# Replacements in a nanobody against kinesin light chain

The binder, a nanobody, covers a mostly helical surface and a short terminal loop on kinesin light chain from leotiomyceta, possibly one domain of that protein. Every effect is judged from a modelled interface, so structures and outcomes alike are computed rather than measured.

Target: METRKKKLGVDHPDTLLSMNNLACTWEEQGKVAEALCLQTECVRRCQHVFKPDHPHFRTILATLEKWEAEHPDVNIALRLENVSLKPGGV

Starting nanobody: QVQLQESGGGLVQAGGSLRLSCAVSGITSSRIKMYWYRQAPGKQRELVAIILSSGTTDYADSAKGRFTISRDNTKNTVYLQMDNLKPEDTAVYYCNAEIYGEDYWGQGTQVTVSS

Modelled complex:
Amino acid sequence: METRKKKLGVDHPDTLLSMNNLACTWEEQGKVAEALCLQTECVRRCQHVFKPDHPHFRTILATLEKWEAEHPDVNIALRLENVSLKPGGV
Amino acid sequence: QVQLQESGGGLVQAGGSLRLSCAVSGITSSRIKMYWYRQAPGKQRELVAIILSSGTTDYADSAKGRFTISRDNTKNTVYLQMDNLKPEDTAVYYCNAEIYGEDYWGQGTQVTVSS
Repeated sequence: METRKKKLGVDHPDTLLSMNNLACTWEEQGKVAEALCLQTECVRRCQHVFKPDHPHFRTILATLEKWEAEHPDVNIALRLENVSLKPGGV
Repeated sequence: QVQLQESGGGLVQAGGSLRLSCAVSGITSSRIKMYWYRQAPGKQRELVAIILSSGTTDYADSAKGRFTISRDNTKNTVYLQMDNLKPEDTAVYYCNAEIYGEDYWGQGTQVTVSS
């Protein structure tokens, strides 16, 4: 874990899998907004760690897509309420 | 390399209409969520409209009933139809694409509504 983060400045795959597991736990507990936020961040980091066809990345992405399809209103609400404009985002 | 280009801004009288366009290039995925933001002088950038990759749309309260977001998937272009424009709609309008959780921004297009 530490060696990959030190050397490359990117998250280790095990850390990303732990994020996915936590998001799934939150979704099972009914904490859908929190699960979507965490899984979105997980996917964002994964694209810099895994190749697009890597089994772990495909699974993590498919989980996010499933939840977004099941809860479109939550995803929209998060973008409207909880996602602040990024300062100097351009 | 992902690039966004807005167009269609300009000067319009109150009560008029404009149609903004945002062309997205350099993408390899159809999983694109698109947003329109605006920023008036001296104010924070605010969300105006959303279109998800599924086609689901939503709007800020200030835009509901007057603005319509739509997408041409064959051209990867998103539109914002703005009707019954008011002076308070004067702002730089930015398109924003979210692709795999990453945000990409256009340069903005000026919309000026005169009374």

Numbering is sequential along each chain, not by an antibody scheme. Residues belong to the binder unless marked as the target's. Each round modifies the parent sequence, the best design so far.

## Round 1

In CDR1, K33 forms a salt bridge with target E68. In CDR3, G101 grazes target T40 and R44, while E102 pairs with target R44 and hydrogen-bonds to target Q47 and H48. Is the K33Y/G101R/E102N variant better, worse or tied?

Prediction: Tied, so the parent stays. The pose shifts, and Y33 hydrogen-bonds to target E68 and N75. However, N102 loses the salt bridge and R101 nears the like-charged target R79, so gains and losses may cancel.

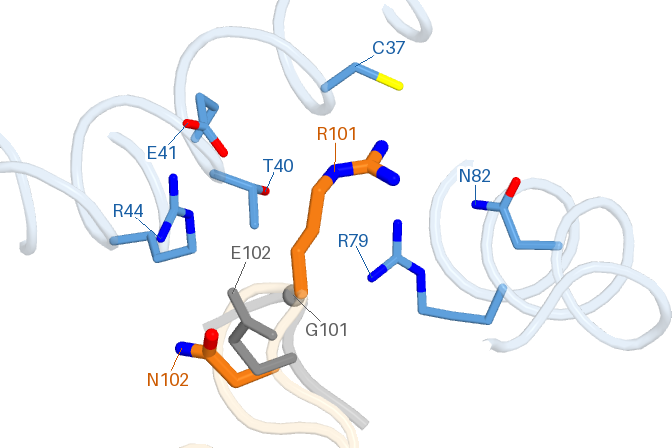
G101R and E102N near target T40, R44 and R79, with the old binder laid onto the new pose (old side chains gray, new ones orange, target residues blue). These views use one predicted model apiece and draw its polar contacts as dashes; the description keeps to bonds found in a majority of the models.

## Round 2

In CDR2, I50 brushes target I76, and L52 brushes target P72 and N75. Should I expect I50R and L52Q to change binding or leave it intact?

Prediction: Change it, for the worse. No reliable pose emerges. Polar side chains may suit this partly hydrophobic patch poorly.

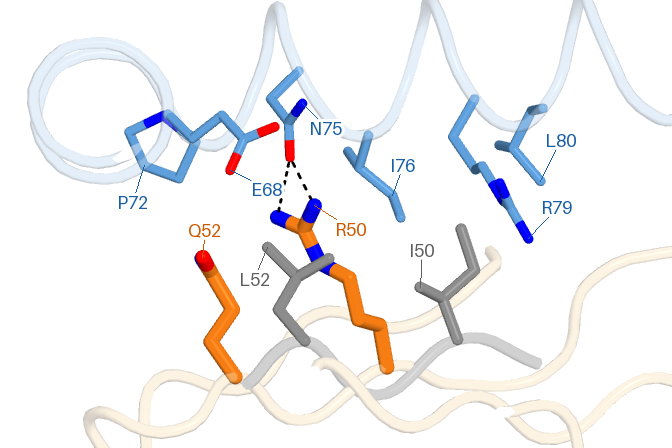
I50R and L52Q near target P72, N75, I76 and R79.

## Round 3

K33 pairs with target E68, while Y35 (CDR1) rests against target R79 and N96 (CDR3) hydrogen-bonds to it. Would K33P/Y35L/N96T bind more weakly or more strongly than the parent?

Prediction: Much more weakly, most likely. The model cannot place this variant with confidence. Proline removes a charge and may distort the strand, though any of the three could be responsible.

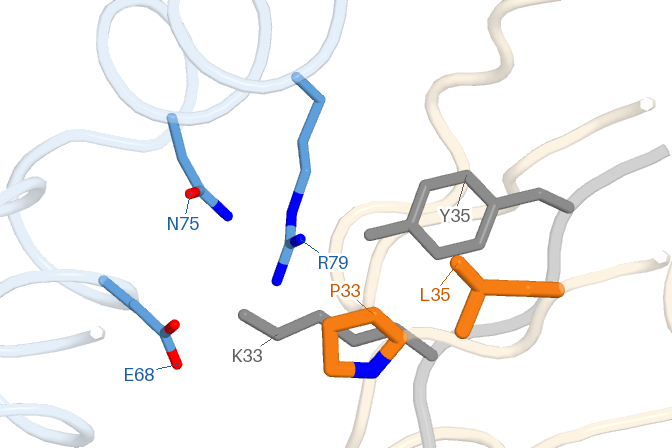
K33P and Y35L near target E68, N75 and R79.

## Round 4

L52 lightly meets target P72 and N75, and N96 bonds to target R79. In CDR3, Y100 lies against target V43 and L61, with a backbone hydrogen bond to target Q47. Is it correct that L52V/N96R/Y100T outperforms the parent?

Prediction: Incorrect; it falls far short, with no dependable pose. Threonine probably covers less hydrophobic surface than the ring, and R96 may repel target R79.

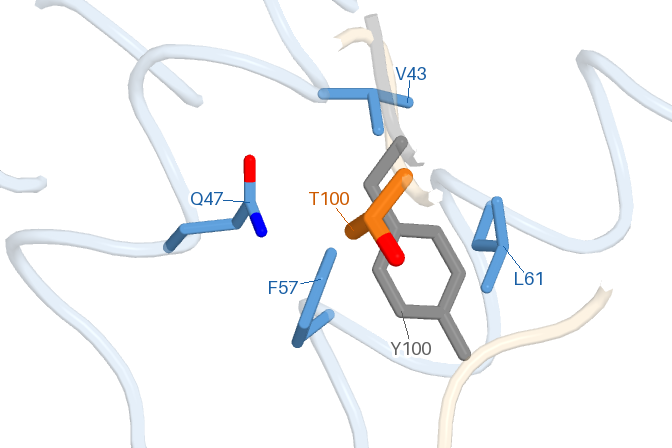
Y100T near target V43, Q47 and L61.

## Round 5

In CDR1, R31 and K33 form salt bridges with target E65 and E68, respectively. How would you tag R31H/K33Y: better, worse or tie?

Prediction: Better, and it becomes the parent. H31 rests against target E65 and hydrogen-bonds to target E68. Y33 bonds to target E68 and N75 and lies against target R79. Rings that both pack and hydrogen-bond may suit this site better than flexible cations, even though Y37, N96 and D103 lose their bonds to target R79.

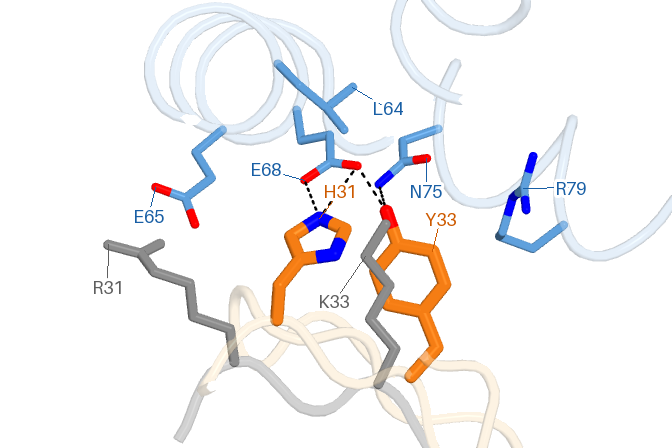
R31H and K33Y near target E65, E68, N75 and R79.

## Round 6

Y33 hydrogen-bonds to target E68 and N75, and I50 now lies against target I76 and R79. Should I expect Y33F and I50D to alter binding?

Prediction: Yes, greatly for the worse, and the pose is uncertain. Phenylalanine lacks the bonding hydroxyl, and aspartate puts charge beside a hydrophobic residue. Either could be costly.

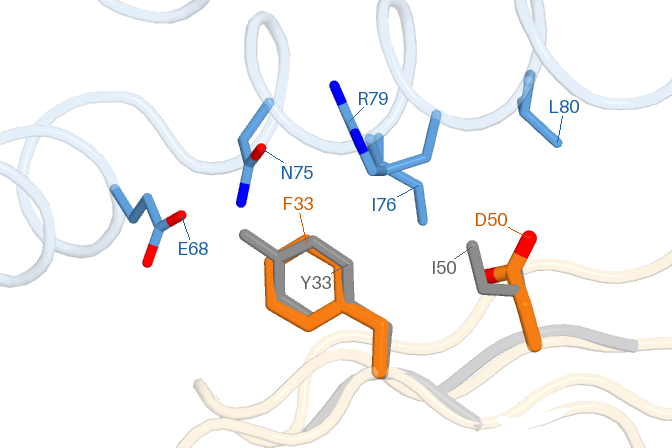
Y33F and I50D near target E68, N75 and I76, with the variant laid onto the earlier pose.

## Round 7

Y35 touches target K86, D103 in CDR3 forms a salt bridge with that lysine, and I50 meets target I76 and R79. Would Y35T/I50A/D103E bind more weakly or more strongly?

Prediction: Far more weakly, most likely, with no trustworthy pose. D103E keeps its charge, so the smaller side chains at 35 and 50 are plausible, unproven causes.

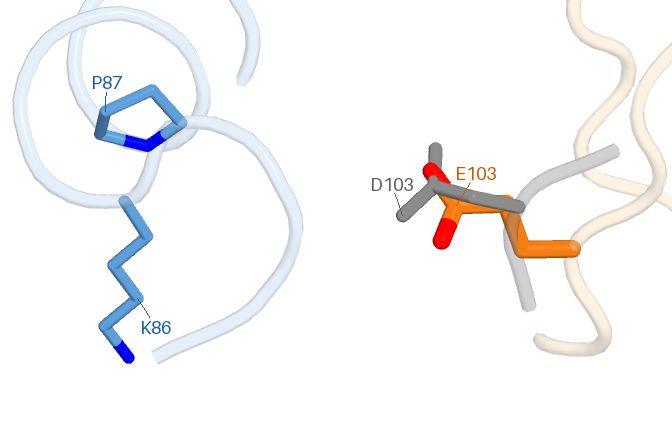
D103E near target K86 and P87.

## Round 8

Y33 bonds to target E68 and N75, Y35 touches target K86, and N96 now hydrogen-bonds to that lysine. Does Y33K/Y35S/N96W outperform the parent?

Prediction: No; it underperforms, and its placement is unresolved. Losing two tyrosines may remove useful packing, and tryptophan may crowd position 96.

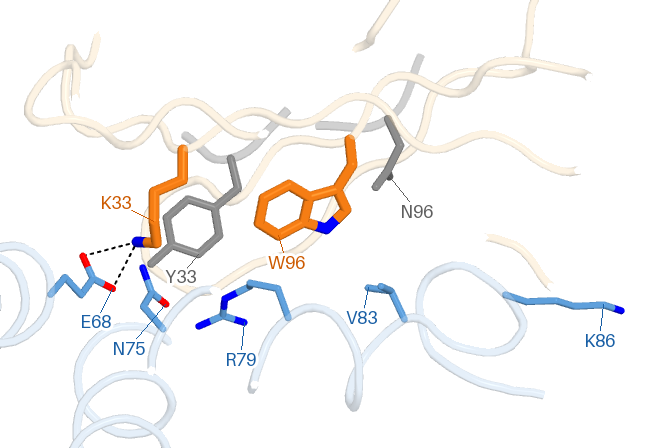
Y33K and N96W near target E68, R79 and K86.

## Round 9

H31 contacts target E65 and E68, Y33 contacts target E68, N75 and R79, and T56 in CDR2 skims target P72 and I76. Is H31I/Y33K/T56A better, worse or tied?

Prediction: Worse. I31 meets target L61 and E65, K33 restores its salt bridge with target E68, and A56 touches target P72. These gains apparently fail to offset the hydrogen bonds lost with the two rings.

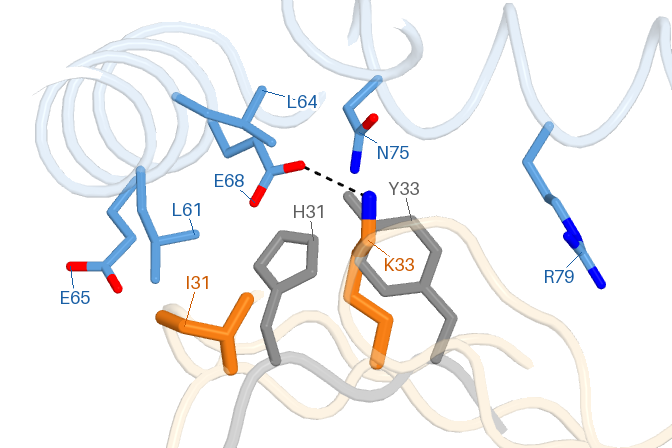
H31I and Y33K near target L61, E65, E68 and N75.

## Round 10

D58 in CDR2 rests on target I76, G101 has no steady partner, and D103 pairs with target K86. Should I expect D58N, G101E and D103Y to leave binding intact?

Prediction: No, they change it for the better, giving a new parent. N58 and Y103 keep touching the same partners, now without charge. E101 gains a salt bridge with target R79, the residue R101 approached with like charge in round 1. Charge matching probably helps, though no replacement is tested alone.

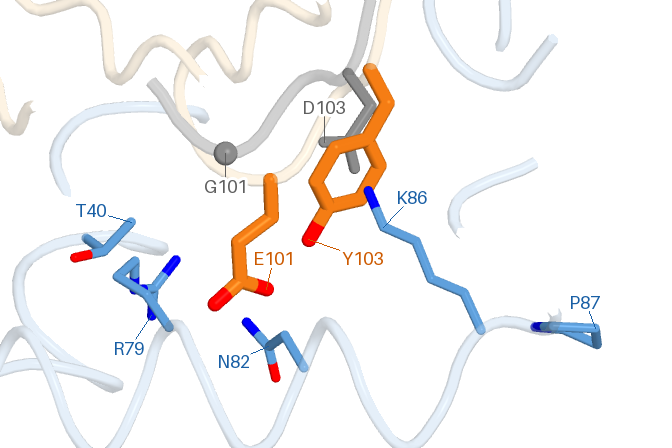
D103Y and G101E near target R79 and K86.

## Round 11

N58 touches target I76, Y100 spans target T40, V43, R44 and Q47, and Y103 meets target K86. Would N58I/Y100S/Y103F bind more strongly or more weakly?

Prediction: Much more weakly, most likely, and no convincing pose appears. As in round 4, a small polar residue at 100 may leave the patch uncovered, though the other replacements could contribute.

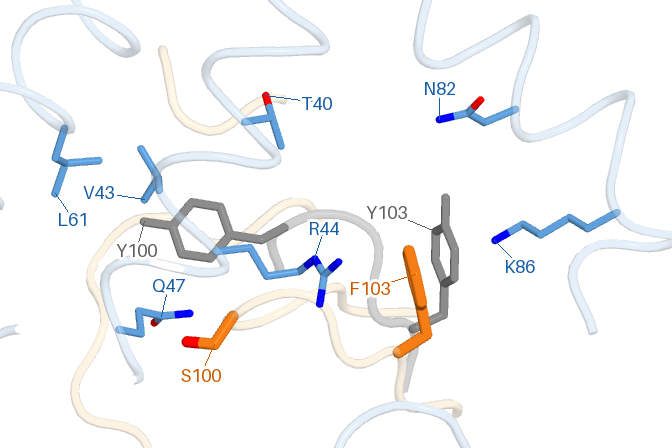
Y100S and Y103F near target V43, R44 and K86, with the variant laid onto the earlier pose.

## Round 12

H31 lies against target L61 and L64 and bonds to target E68, while E98 in CDR3 forms a salt bridge with target R79. Is it correct that H31G/E98D outperforms the parent?

Prediction: Incorrect; it underperforms. G31 keeps no steady contact, and D98 only grazes target R79 and K86. Both side chains seem too short to do their predecessors' work.

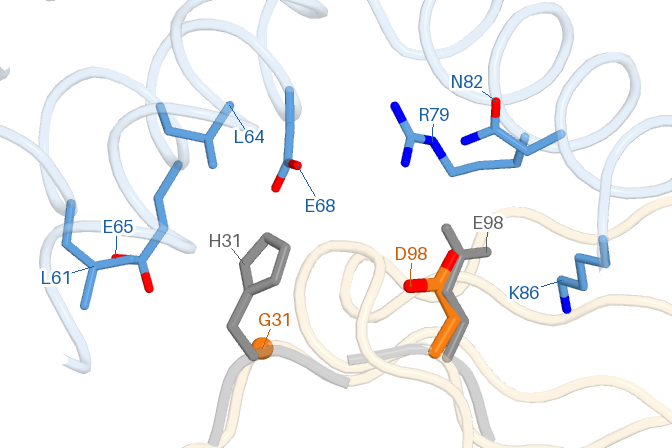
H31G and E98D near target L61, L64, E68 and R79.

## Round 13

S29 in CDR1 has no steady partner, T57 in CDR2 brushes target I76, and Y100 covers target T40, V43, R44 and Q47. Which tag fits S29T/T57V/Y100F: better, worse or tie?

Prediction: Better, so all three carry forward. T29 and V57 make no lasting target contact. F100 leaves target T40 but adds target L61 and L64, suggesting that a ring without a hydroxyl settles more readily among the leucines.

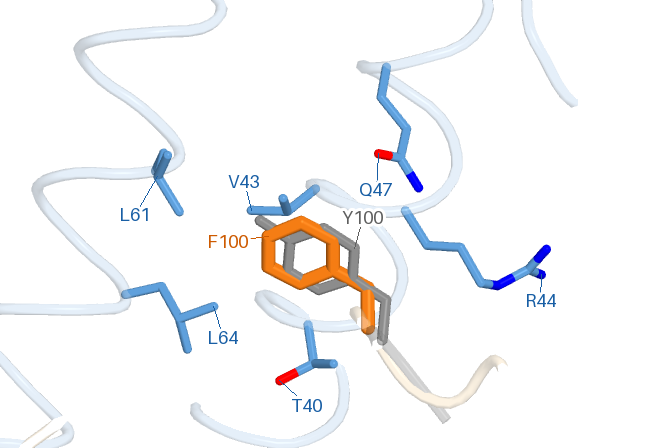
Y100F near target V43, R44, Q47, L61 and L64.

## Round 14

Y33 bonds to target E68 and N75, I50 meets target I76 and L80, and F100 sits between target V43, R44, Q47, L61 and L64. Should I expect Y33R, I50F and F100W to change binding?

Prediction: Yes, sharply for the worse, with no credible pose. The larger side chains at 50 and 100 may not fit, and R33 may repel target R79.

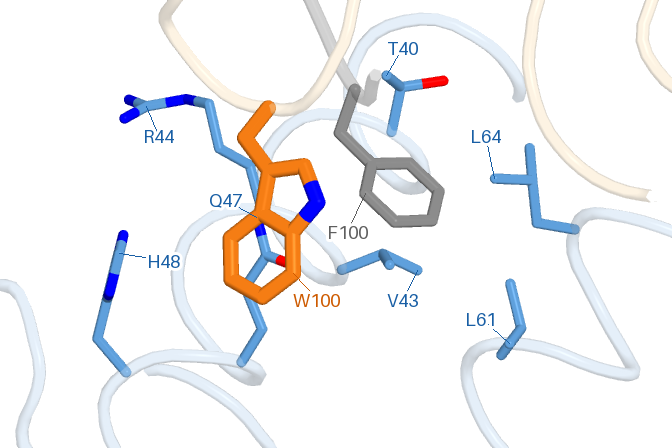
F100W near target V43, L61 and L64, with the variant laid onto the earlier pose.

## Round 15

Neither T28 in CDR1 nor V57 holds a target contact, while F100 occupies the patch around target V43, L61 and L64. Would T28S/V57T/F100Y bind more weakly or more strongly?

Prediction: Far more weakly, most likely. The pose shifts, and Y100 loses target Q47 and L64. S28 and T57 have no steady partners, which casts suspicion on the added hydroxyl at 100.

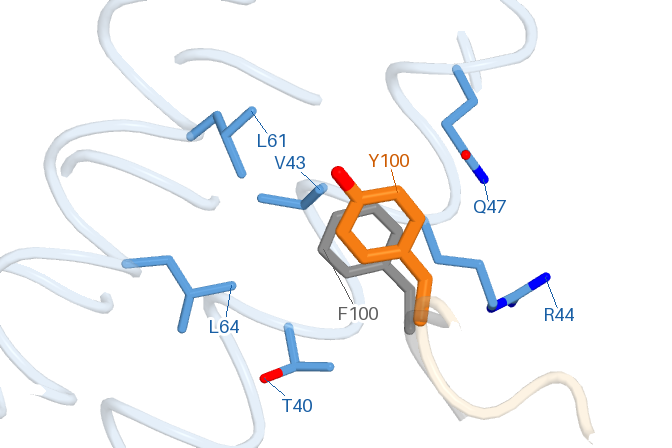
F100Y near target V43, R44, Q47, L61 and L64.

## Round 16

T29 has no steady partner, and F100 lies against target V43, R44, Q47, L61 and L64. Does T29F/F100Y outperform the parent?

Prediction: No; it underperforms by a wide margin. F29 finds no lasting contact, and Y100 loses target L64. The hydroxyl may again be unwelcome in this hydrophobic setting.

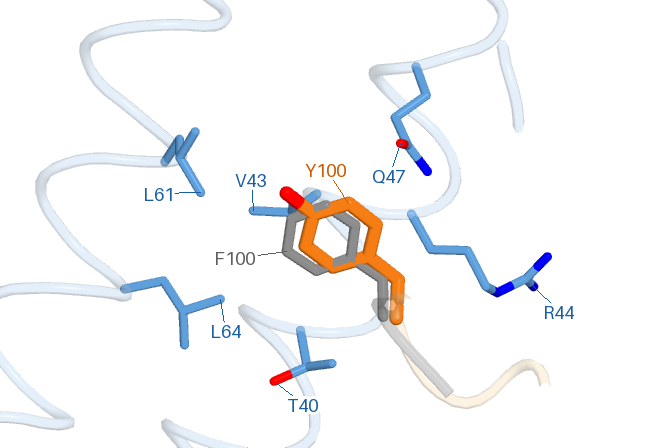
F100Y beside target V43, Q47, L61 and L64.

## Round 17

T28 and I32 in CDR1 lack steady target contacts, and F100 sits in the patch by target L61 and L64. Is T28S/I32A/F100Y better, worse or tied?

Prediction: Far worse. S28 and A32 gain no partners, and Y100 keeps all of phenylalanine's, so contacts at these positions do not explain the drop. H31 loses target E65 and E68, perhaps because I32A loosens CDR1. F100Y is common to rounds 15 to 17, but is never tested alone.

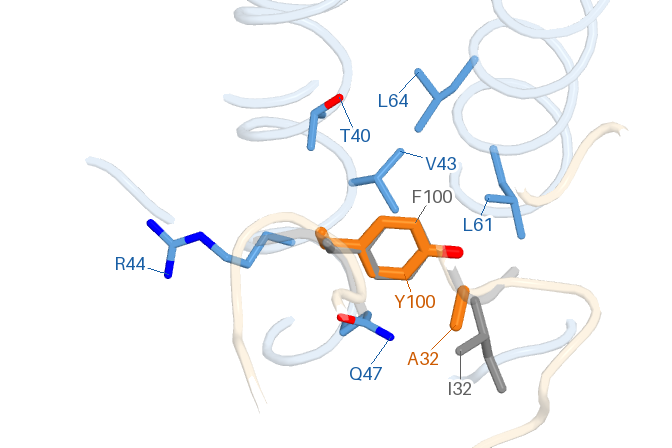
F100Y and I32A, with target V43, R44, L61 and L64 drawn.

## What this target wants from a binder

The best design comes from round 13 and carries S29T, R31H, K33Y, T57V, D58N, Y100F, G101E and D103Y. It is predicted to be far better than the start, with moderate confidence in its interface.

Final nanobody: QVQLQESGGGLVQAGGSLRLSCAVSGITTSHIYMYWYRQAPGKQRELVAIILSSGTVNYADSAKGRFTISRDNTKNTVYLQMDNLKPEDTAVYYCNAEIFEEYYWGQGTQVTVSS

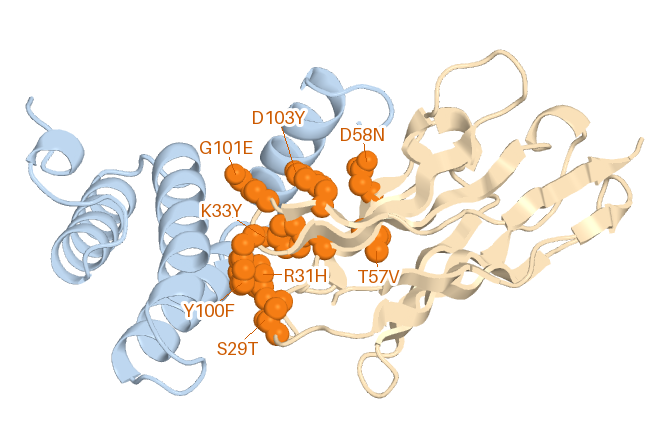
The final complex, with the target pale blue, the binder pale orange and side chains that differ from the start as orange spheres.

The predictions favor hydrogen-bonding rings in CDR1: H31 against target E68, and Y33 reaching target E68 and N75 while lying on target R79. In CDR3, they favor phenylalanine at 100 among target V43, L61 and L64, and glutamates at 98 and 101 to pair with target R79, although E101 also sits near the like-charged target E41. I50, L52 and N58 cover the area around target I76, with Y35 and framework L47 against target V83.

Because replacements come in groups, the cautions are inferences. The predictions disfavor smaller, bulkier or hydroxyl-bearing substitutes for F100, charge or a change of size at 50, loss of the tyrosines at 33 and 35, and shorter side chains at 31 and 98. They also hint that added positive charge near target R79 is best avoided.